User: A phenylalanine at the end of a helix, next to a glutamate, marks this site on chorismate mutase from Alphaproteobacteria. The binder is a 64-residue minibinder.

Target sequence: MPSMEDLLSKMTNIMAMRLRLMPEVAMHKWNNQLPVFDAAREEELLDKLTQMAMEFGIAEEAAKQLLQGQMDVAKKWQEEMISQWRHDHVGVFSNARDLHHEIRPEVAKFSKAMLEHVALLISMNISISQTPPCPADIPEIFWQEAFEALRNAVNHGQ

Starting binder: MIPHDDLSRDERARPRIEALLLANEQNPGGDVDRTADLSDRFYRAAVPGADDALDEERDALAGF

Predicted complex (target, then binder):
Amino acid sequence: MPSMEDLLSKMTNIMAMRLRLMPEVAMHKWNNQLPVFDAAREEELLDKLTQMAMEFGIAEEAAKQLLQGQMDVAKKWQEEMISQWRHDHVGVFSNARDLHHEIRPEVAKFSKAMLEHVALLISMNISISQTPPCPADIPEIFWQEAFEALRNAVNHGQ
Amino acid sequence: MIPHDDLSRDERARPRIEALLLANEQNPGGDVDRTADLSDRFYRAAVPGADDALDEERDALAGF
Repeated sequence: MPSMEDLLSKMTNIMAMRLRLMPEVAMHKWNNQLPVFDAAREEELLDKLTQMAMEFGIAEEAAKQLLQGQMDVAKKWQEEMISQWRHDHVGVFSNARDLHHEIRPEVAKFSKAMLEHVALLISMNISISQTPPCPADIPEIFWQEAFEALRNAVNHGQ
Repeated sequence: MIPHDDLSRDERARPRIEALLLANEQNPGGDVDRTADLSDRFYRAAVPGADDALDEERDALAGF
């Protein structure tokens, strides 16, 4: 039986791995002059992902809040980076990975793994009281906001 | 005849949860790829004929 701490650490690491893809997504959008935000697309994604999360055993409202929280953090971080690059007159990133063939498959993998581990912790009736230390490569404010969404889903997702 | 699809959402979720738990027991090191692979193998063994996620769901996950 894996310990509660092991499962919490694994779920937290999966969230971090998804967040670490957001700079790469932002670089692709910067290079191609694409917007970060599309409200109609986000609403459609939220709807589909909420149904998927419910099939893993996450209650509807918890699923919506978790997914919205993670999407909001990703959007805010991407917007902050693009705003800074615009201010600094940054050129095109030559090392950016392809969004559709390289980045999105990893986003899909970590997103599914995150939802599955949230559902597992809910099924085990685990309560999370502390936010783990922020990794050095993720801004503290986004880490805190993303983990709060995760914690709320685990604590209230029944 | 009433299809087995009438199982509750919680009842449908249980085999997936159990597969993931077993995968974590066998991969305590935390490798996401290995854990996911083990979980899928255990789930498919427990639910014969289980399908992968639909293309639309994969696209939604990728856009999340």

How does it sit?

Model: The binder's first helix lies against that phenylalanine, target F56, and neighboring helices. Its second faces target K10 and K109, and its third runs toward L49 and M71. All structures and outcomes here are computed predictions, not experimental measurements.

User: Binder A13 rests on target F56. What's the verdict on A to F at position 13?

Model: Unfavorable, with much weaker predicted binding. The new ring touches target F56 and G57, but probably needs more room than this spot offers. The starting design remains the current lead.

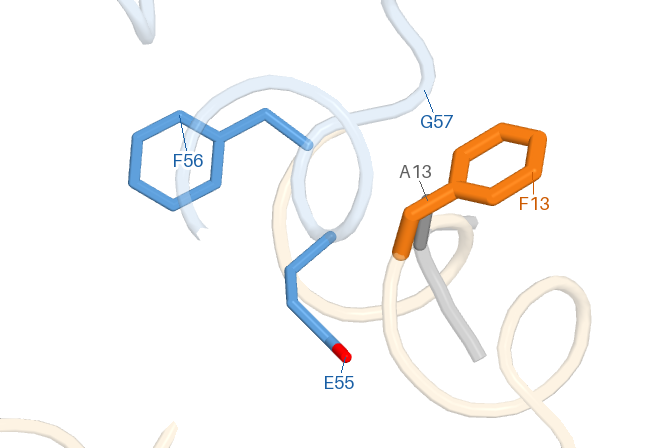
A to F at position 13 beside target E55, F56 and G57, with the old side chain gray, the new one orange and target residues blue. In every panel, a dashed line is a polar contact in that particular model; the discussion ignores those that don't recur across predictions.

User: Binder L61 touches target L49, M52, A108, S111 and K112, while F64 nestles among R18, L49, L67, Q70, M71, S111 and M114. Claim: L to F at position 61 with F to I at position 64 beats the current lead. Agree or disagree?

Model: Disagree; predicted binding is about equal, so neither is kept. F61 retains most of the leucine's contacts, while I64 leaves the pocket for target R41, L45 and L49. A gain and a loss might be cancelling.

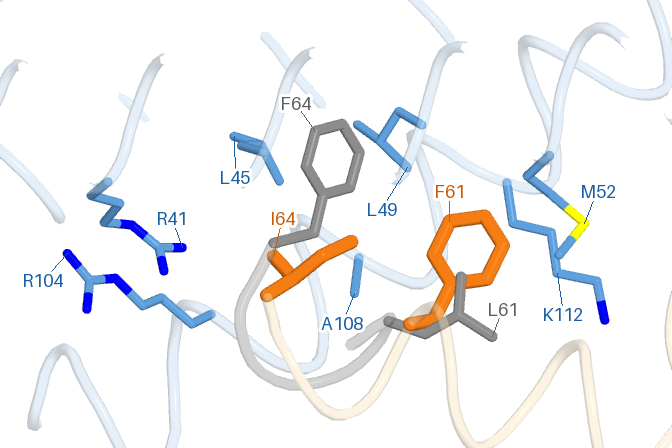
L to F at position 61 and F to I at position 64 near target L45, L49 and M52, with the old binder laid onto the new pose.

User: Binder R58 grazes target A108, and G63 grazes R41, L45 and R104. With R to Q at position 58 and G to D at position 63, does the binder become less sticky?

Model: No, it is predicted to become stickier, and both mutations enter the current lead. Q58 settles against target A108, and D63 forms salt bridges with R41 and R104. A carboxylate between two arginines is a plausible reason, though neither mutation is tried alone.

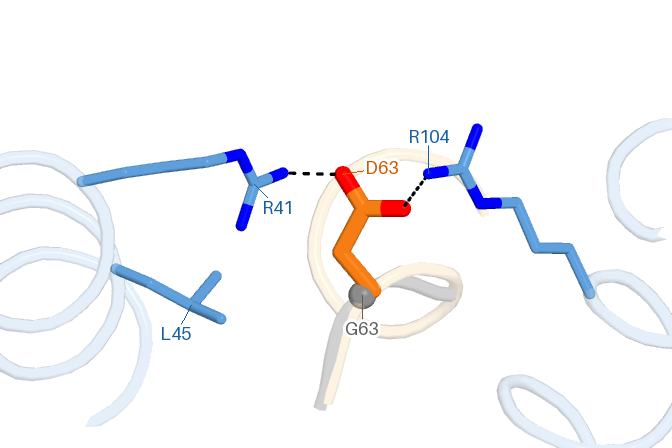
G to D at position 63 with target R41, L45 and R104.

User: Binder A13 meets target F56, and N24 touches P2 and L7 while hydrogen bonding to K10 and H117. Do A to V at position 13 and N to K at position 24 do anything to binding?

Model: Yes, they greatly weaken predicted binding and are dropped. No reliable bound arrangement emerges. Valine may crowd target F56, or lysine may spoil the hydrogen bonds and repel K10.

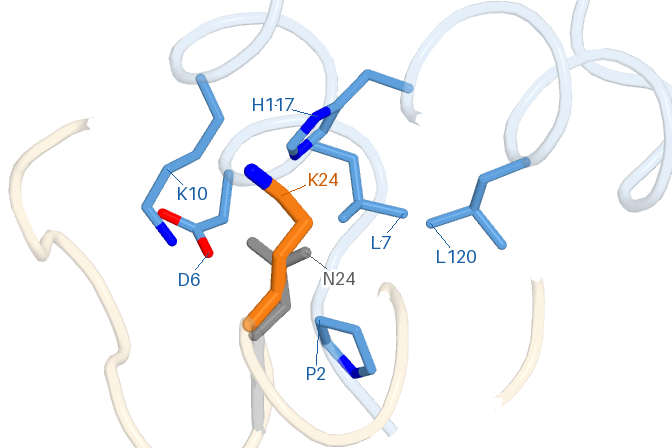
N to K at position 24 near target K10 and H117, with the variant laid onto the earlier design's pose.

User: Binder D33 pairs with target K109 and touches F110. What's the verdict on D to E at position 33?

Model: Neutral. Predicted binding is about the same, so D33 stays. Glutamate keeps both the salt bridge and the F110 contact, suggesting that either length of acid serves.

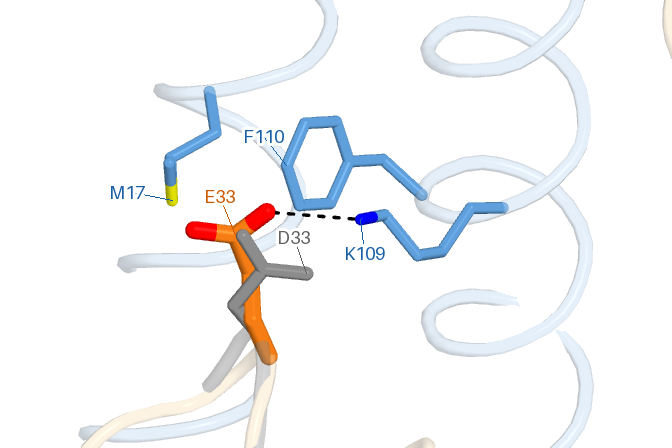
D to E at position 33 with target M17, K109 and F110.

User: Binder R12 forms a salt bridge with target E55, and P28 brushes D6 and K10. Claim: R to Y at position 12 with P to G at position 28 improves binding. Agree?

Model: Disagree; the pair is predicted to bind far worse and is discarded. Its placement on the target is too uncertain to read contacts from. Tyrosine removes a charge pair and glycine may loosen the binder's loop, so either could be responsible.

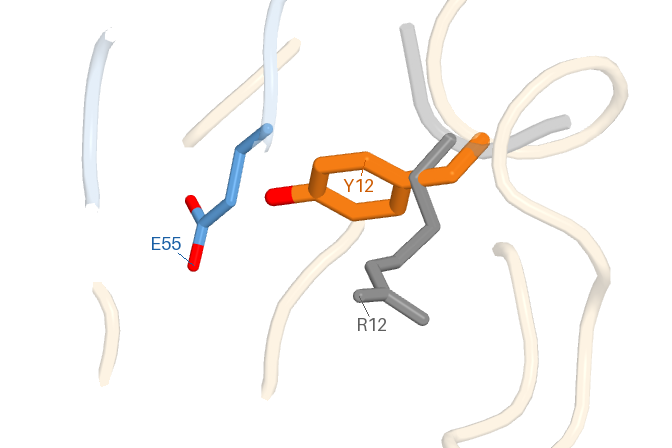
R to Y at position 12 beside target E55.

User: Binder L20 lies against target E116, H117 and L120. Does L to V at position 20 make it less sticky?

Model: No, stickier in the prediction, and V20 joins the current lead. Valine touches the same three residues, while binder I17 moves from target A119 to S123 and binder S39 gains a hydrogen bond to E116. The shorter side chain may let the helices seat better.

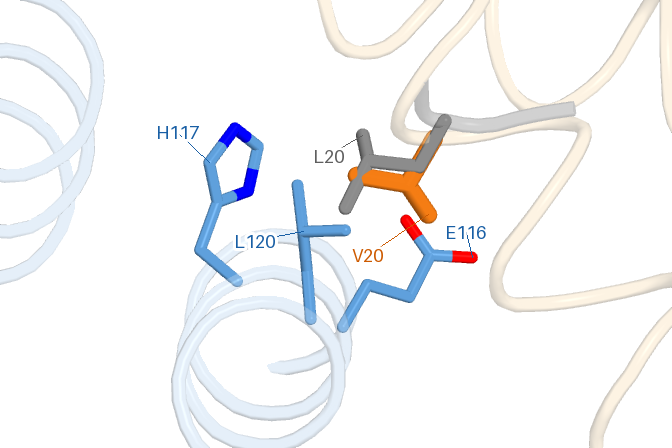
L to V at position 20 against target E116, H117 and L120.

User: Binder F64 occupies the pocket around target L67 and M71, its backbone bonded to R18. Does F to L at position 64 do anything at all?

Model: Not really; it is predicted to be neutral, and F64 stays. Leucine loses the backbone bond and target Q70 and M114, but still touches R18, L49, L67, M71 and S111. The pocket apparently doesn't require a ring.

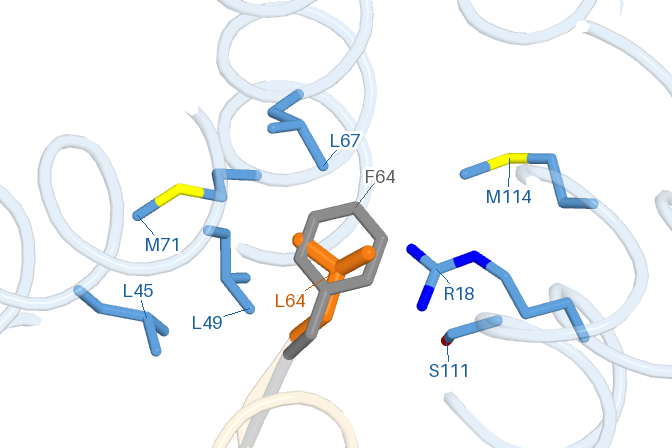
F to L at position 64 among target R18, L49, L67 and M71.

User: Binder R9 leans on target M54 and E55, and Q58 on A108. What's the verdict on R to Y at position 9 with Q to L at position 58?

Model: Neutral, with similar predicted binding, so the current lead stands. The binder shifts, bringing Y9 to target S123 and L58 to K48, L49 and M52. Binder R12 loses its salt bridge with E55, which the new packing may offset.

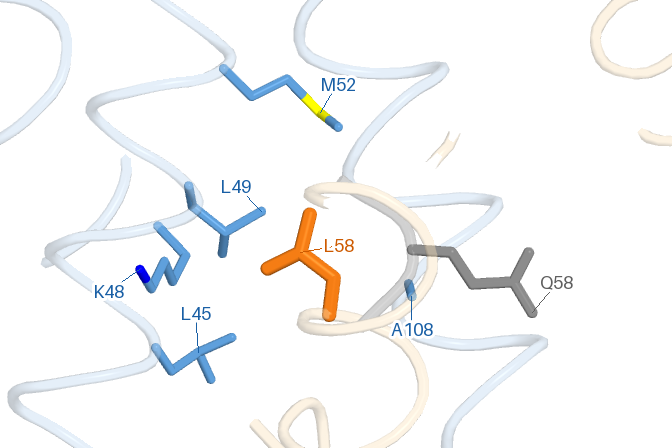
Q to L at position 58 near target K48, L49, M52 and A108.

User: Binder L54 hardly reaches target K112, and E57 lies on M52 and F56. Claim: L to W at position 54 with E to V at position 57 binds better. Agree?

Model: Disagree; predicted binding is worse, and both are rejected. W54 reaches target L49, M52, S111, K112 and L115, while V57 touches K48 and M52 but not F56. The tryptophan may compete for the patch that binder L61 already covers.

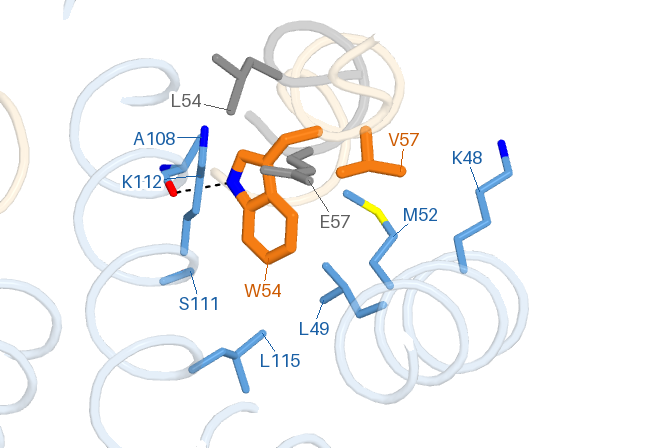
L to W at position 54 and E to V at position 57 near target L49, M52 and K112, with the old binder laid onto the new pose.

User: Binder S39 hydrogen bonds to target E116, and F64 fills its pocket. With S to D at position 39 and F to L at position 64, is the binder less sticky?

Model: Yes, far less sticky by prediction, so neither is kept. The binder shifts and D39 finds no lasting partner, though L64 stays in the pocket. Since the leucine alone is neutral, the aspartate is the likely cause, probably repelled by target E116.

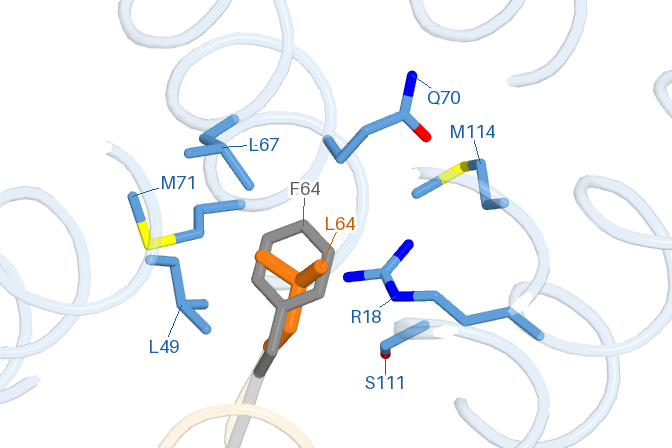
F to L at position 64 with target R18, L67, M71 and M114.

User: Binder R16 touches target F56 and pairs with E116, while D40 pairs with K112. Do R to K at position 16 and D to W at position 40 affect binding?

Model: Yes, they weaken it in the model and are set aside. K16 lies against target E55 and F56, and W40 only skims K112. Both salt bridges disappear, which may explain the loss, though their shares can't be separated.

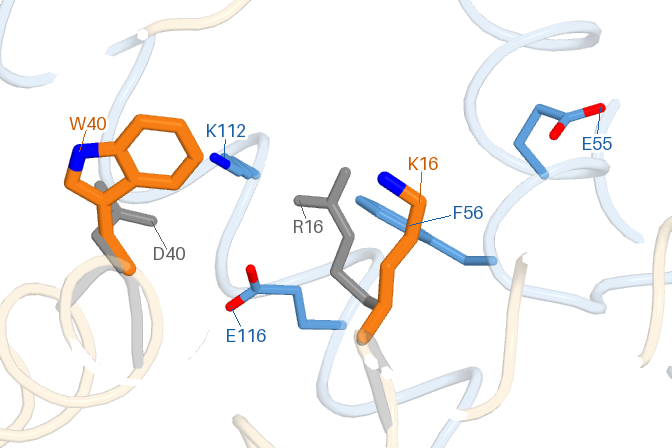
R to K at position 16 and D to W at position 40 with target E55, F56, K112 and E116.

User: In the current lead, binder D33 still meets target K109 and F110. What's the verdict on D to E at position 33 now that V20 is present?

Model: Neutral again, with predicted binding unchanged. Glutamate preserves both contacts, and D33 remains.

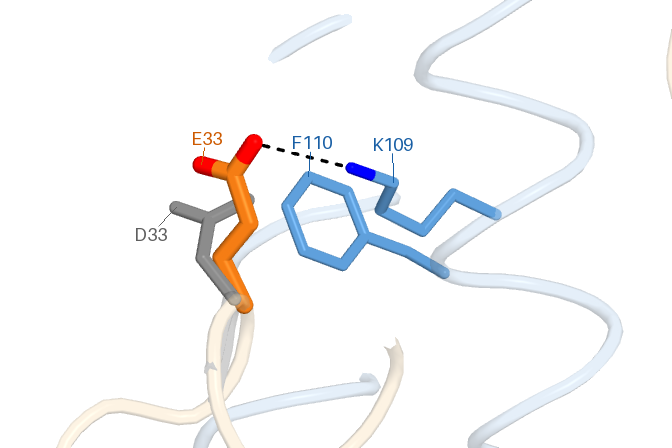
D to E at position 33 beside target K109 and F110.

User: Binder E57 touches target M52 and F56, Q58 touches A108, A62 touches R104, and F64 sits in the pocket. Take E to F at position 57, Q to V at position 58, A to M at position 62 and F to G at position 64. Claim: this design binds better. Agree?

Model: Disagree; it is expected to bind worse and isn't adopted. The binder shifts, with F57 on target L49, M52 and A108, and V58 and M62 around R104. G64 drifts toward target K29 and V36. Vacating the pocket may contribute, but four mutations obscure the cause.

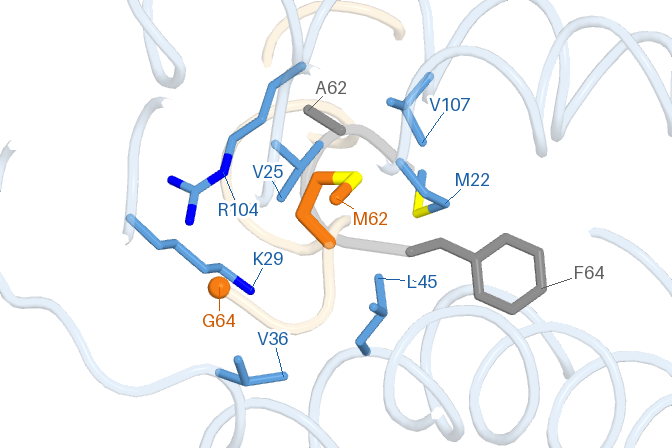
A to M at position 62 and F to G at position 64 near target V25, K29, V36 and R104, with the old binder laid onto the new pose.

User: Binder P15 has no stable contact, S39 bonds to target E116, L61 covers the L49 and M52 patch, and F64 holds the pocket. With P to H at position 15, S to A at position 39, L to F at position 61 and F to L at position 64, is it less sticky?

Model: No, it is predicted to be stickier, and all four pass into the current lead. F61 keeps the leucine's contacts and adds target F56 and L115, while L64 stays in the pocket. H15 has no steady partner, and A39 just brushes E116. Fuller packing by F61 is plausible, but unproven: its earlier pairing with I64 is neutral, and removing a helix proline could also help.

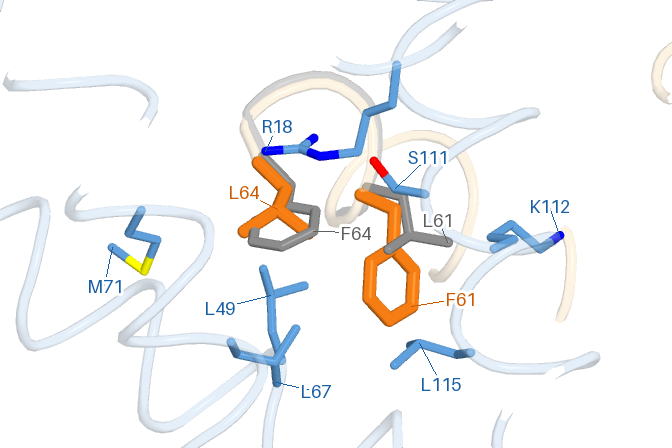
L to F at position 61 and F to L at position 64 among target L49, L67, M71 and L115.

User: Binder N24 bonds to target K10 and H117, D33 pairs with K109, E57 pairs with K112, and F61 covers the L49 and M52 patch. Do N to M at position 24, D to A at position 33, E to M at position 57 and F to R at position 61 change anything?

Model: Yes, predicted binding falls sharply, and none is retained. M24 keeps its neighbors without the hydrogen bonds, and A33 and M57 lose the salt bridges. R61 abandons the patch, leaving only a backbone bond to target R41. Arginine probably suits that greasy, lysine-flanked surface poorly, but any of these losses could matter.

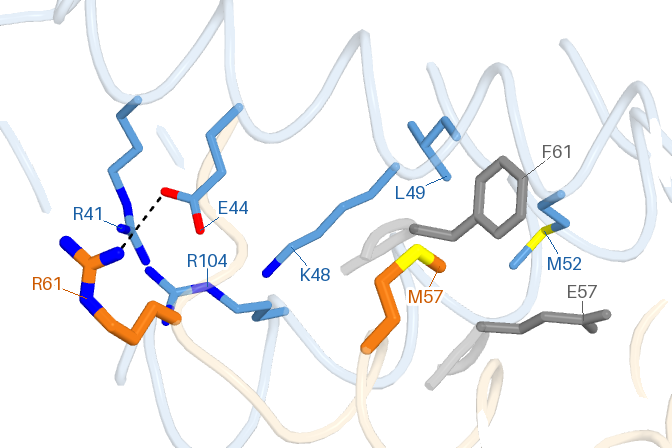
E to M at position 57 and F to R at position 61 near target R41, K48, L49 and M52, with the old binder laid onto the new pose.

User: Binder E56 only grazes target M52. What's the verdict on E to Q at position 56?

Model: Neutral in the prediction, so E56 stays. Glutamine is just as peripheral, and the charge seems to matter little here.

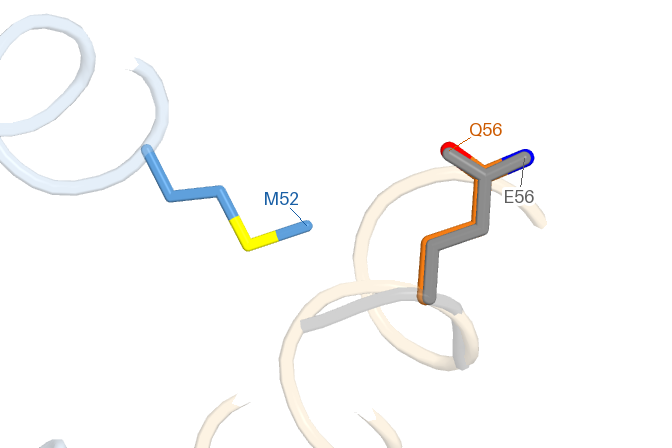
E to Q at position 56 near target M52.

User: Which design comes out best?

Model: The one carrying binder H15, V20, A39, Q58, F61, D63 and L64. It is predicted to bind far better than the start, with a confidently modelled interface.

Final binder: MIPHDDLSRDERARHRIEAVLLANEQNPGGDVDRTADLADRFYRAAVPGADDALDEEQDAFADL

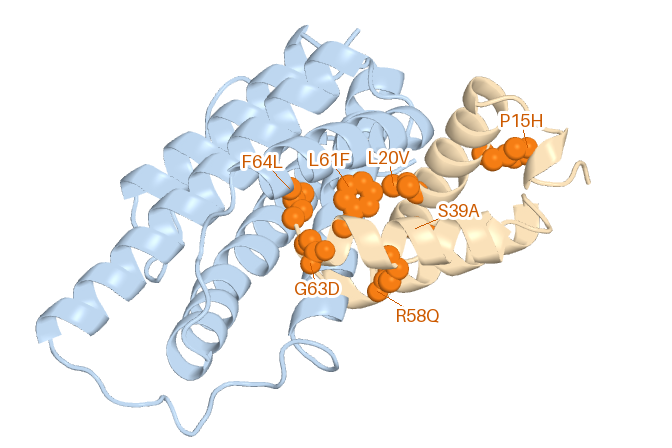
The final complex, with the target pale blue, the binder pale orange and side chains that differ from the start as orange spheres.

User: So what does this target want from a binder?

Model: The predictions favor small residues at two spots on the binder's first helix: alanine at 13 against target F56, and valine over leucine at 20 against E116, H117 and L120. On the far end of the binder they favor larger hydrophobic residues: phenylalanine or leucine at 61 on target L49 and M52, and either one at 64 in the L67 and M71 pocket.

Around these, the favored designs match the target's polar groups. Binder D63 sits between target R41 and R104, either acid at 33 meets K109, R16 meets E116, and N24 bonds to K10 and H117. Apart from position 33, that support comes from combined mutations.

The predictions argue most clearly against a bulky ring at binder position 13 and an acid at 39, near target E116. More tentatively, they discourage replacing N24, putting arginine at 61 or stripping the side chain from 64.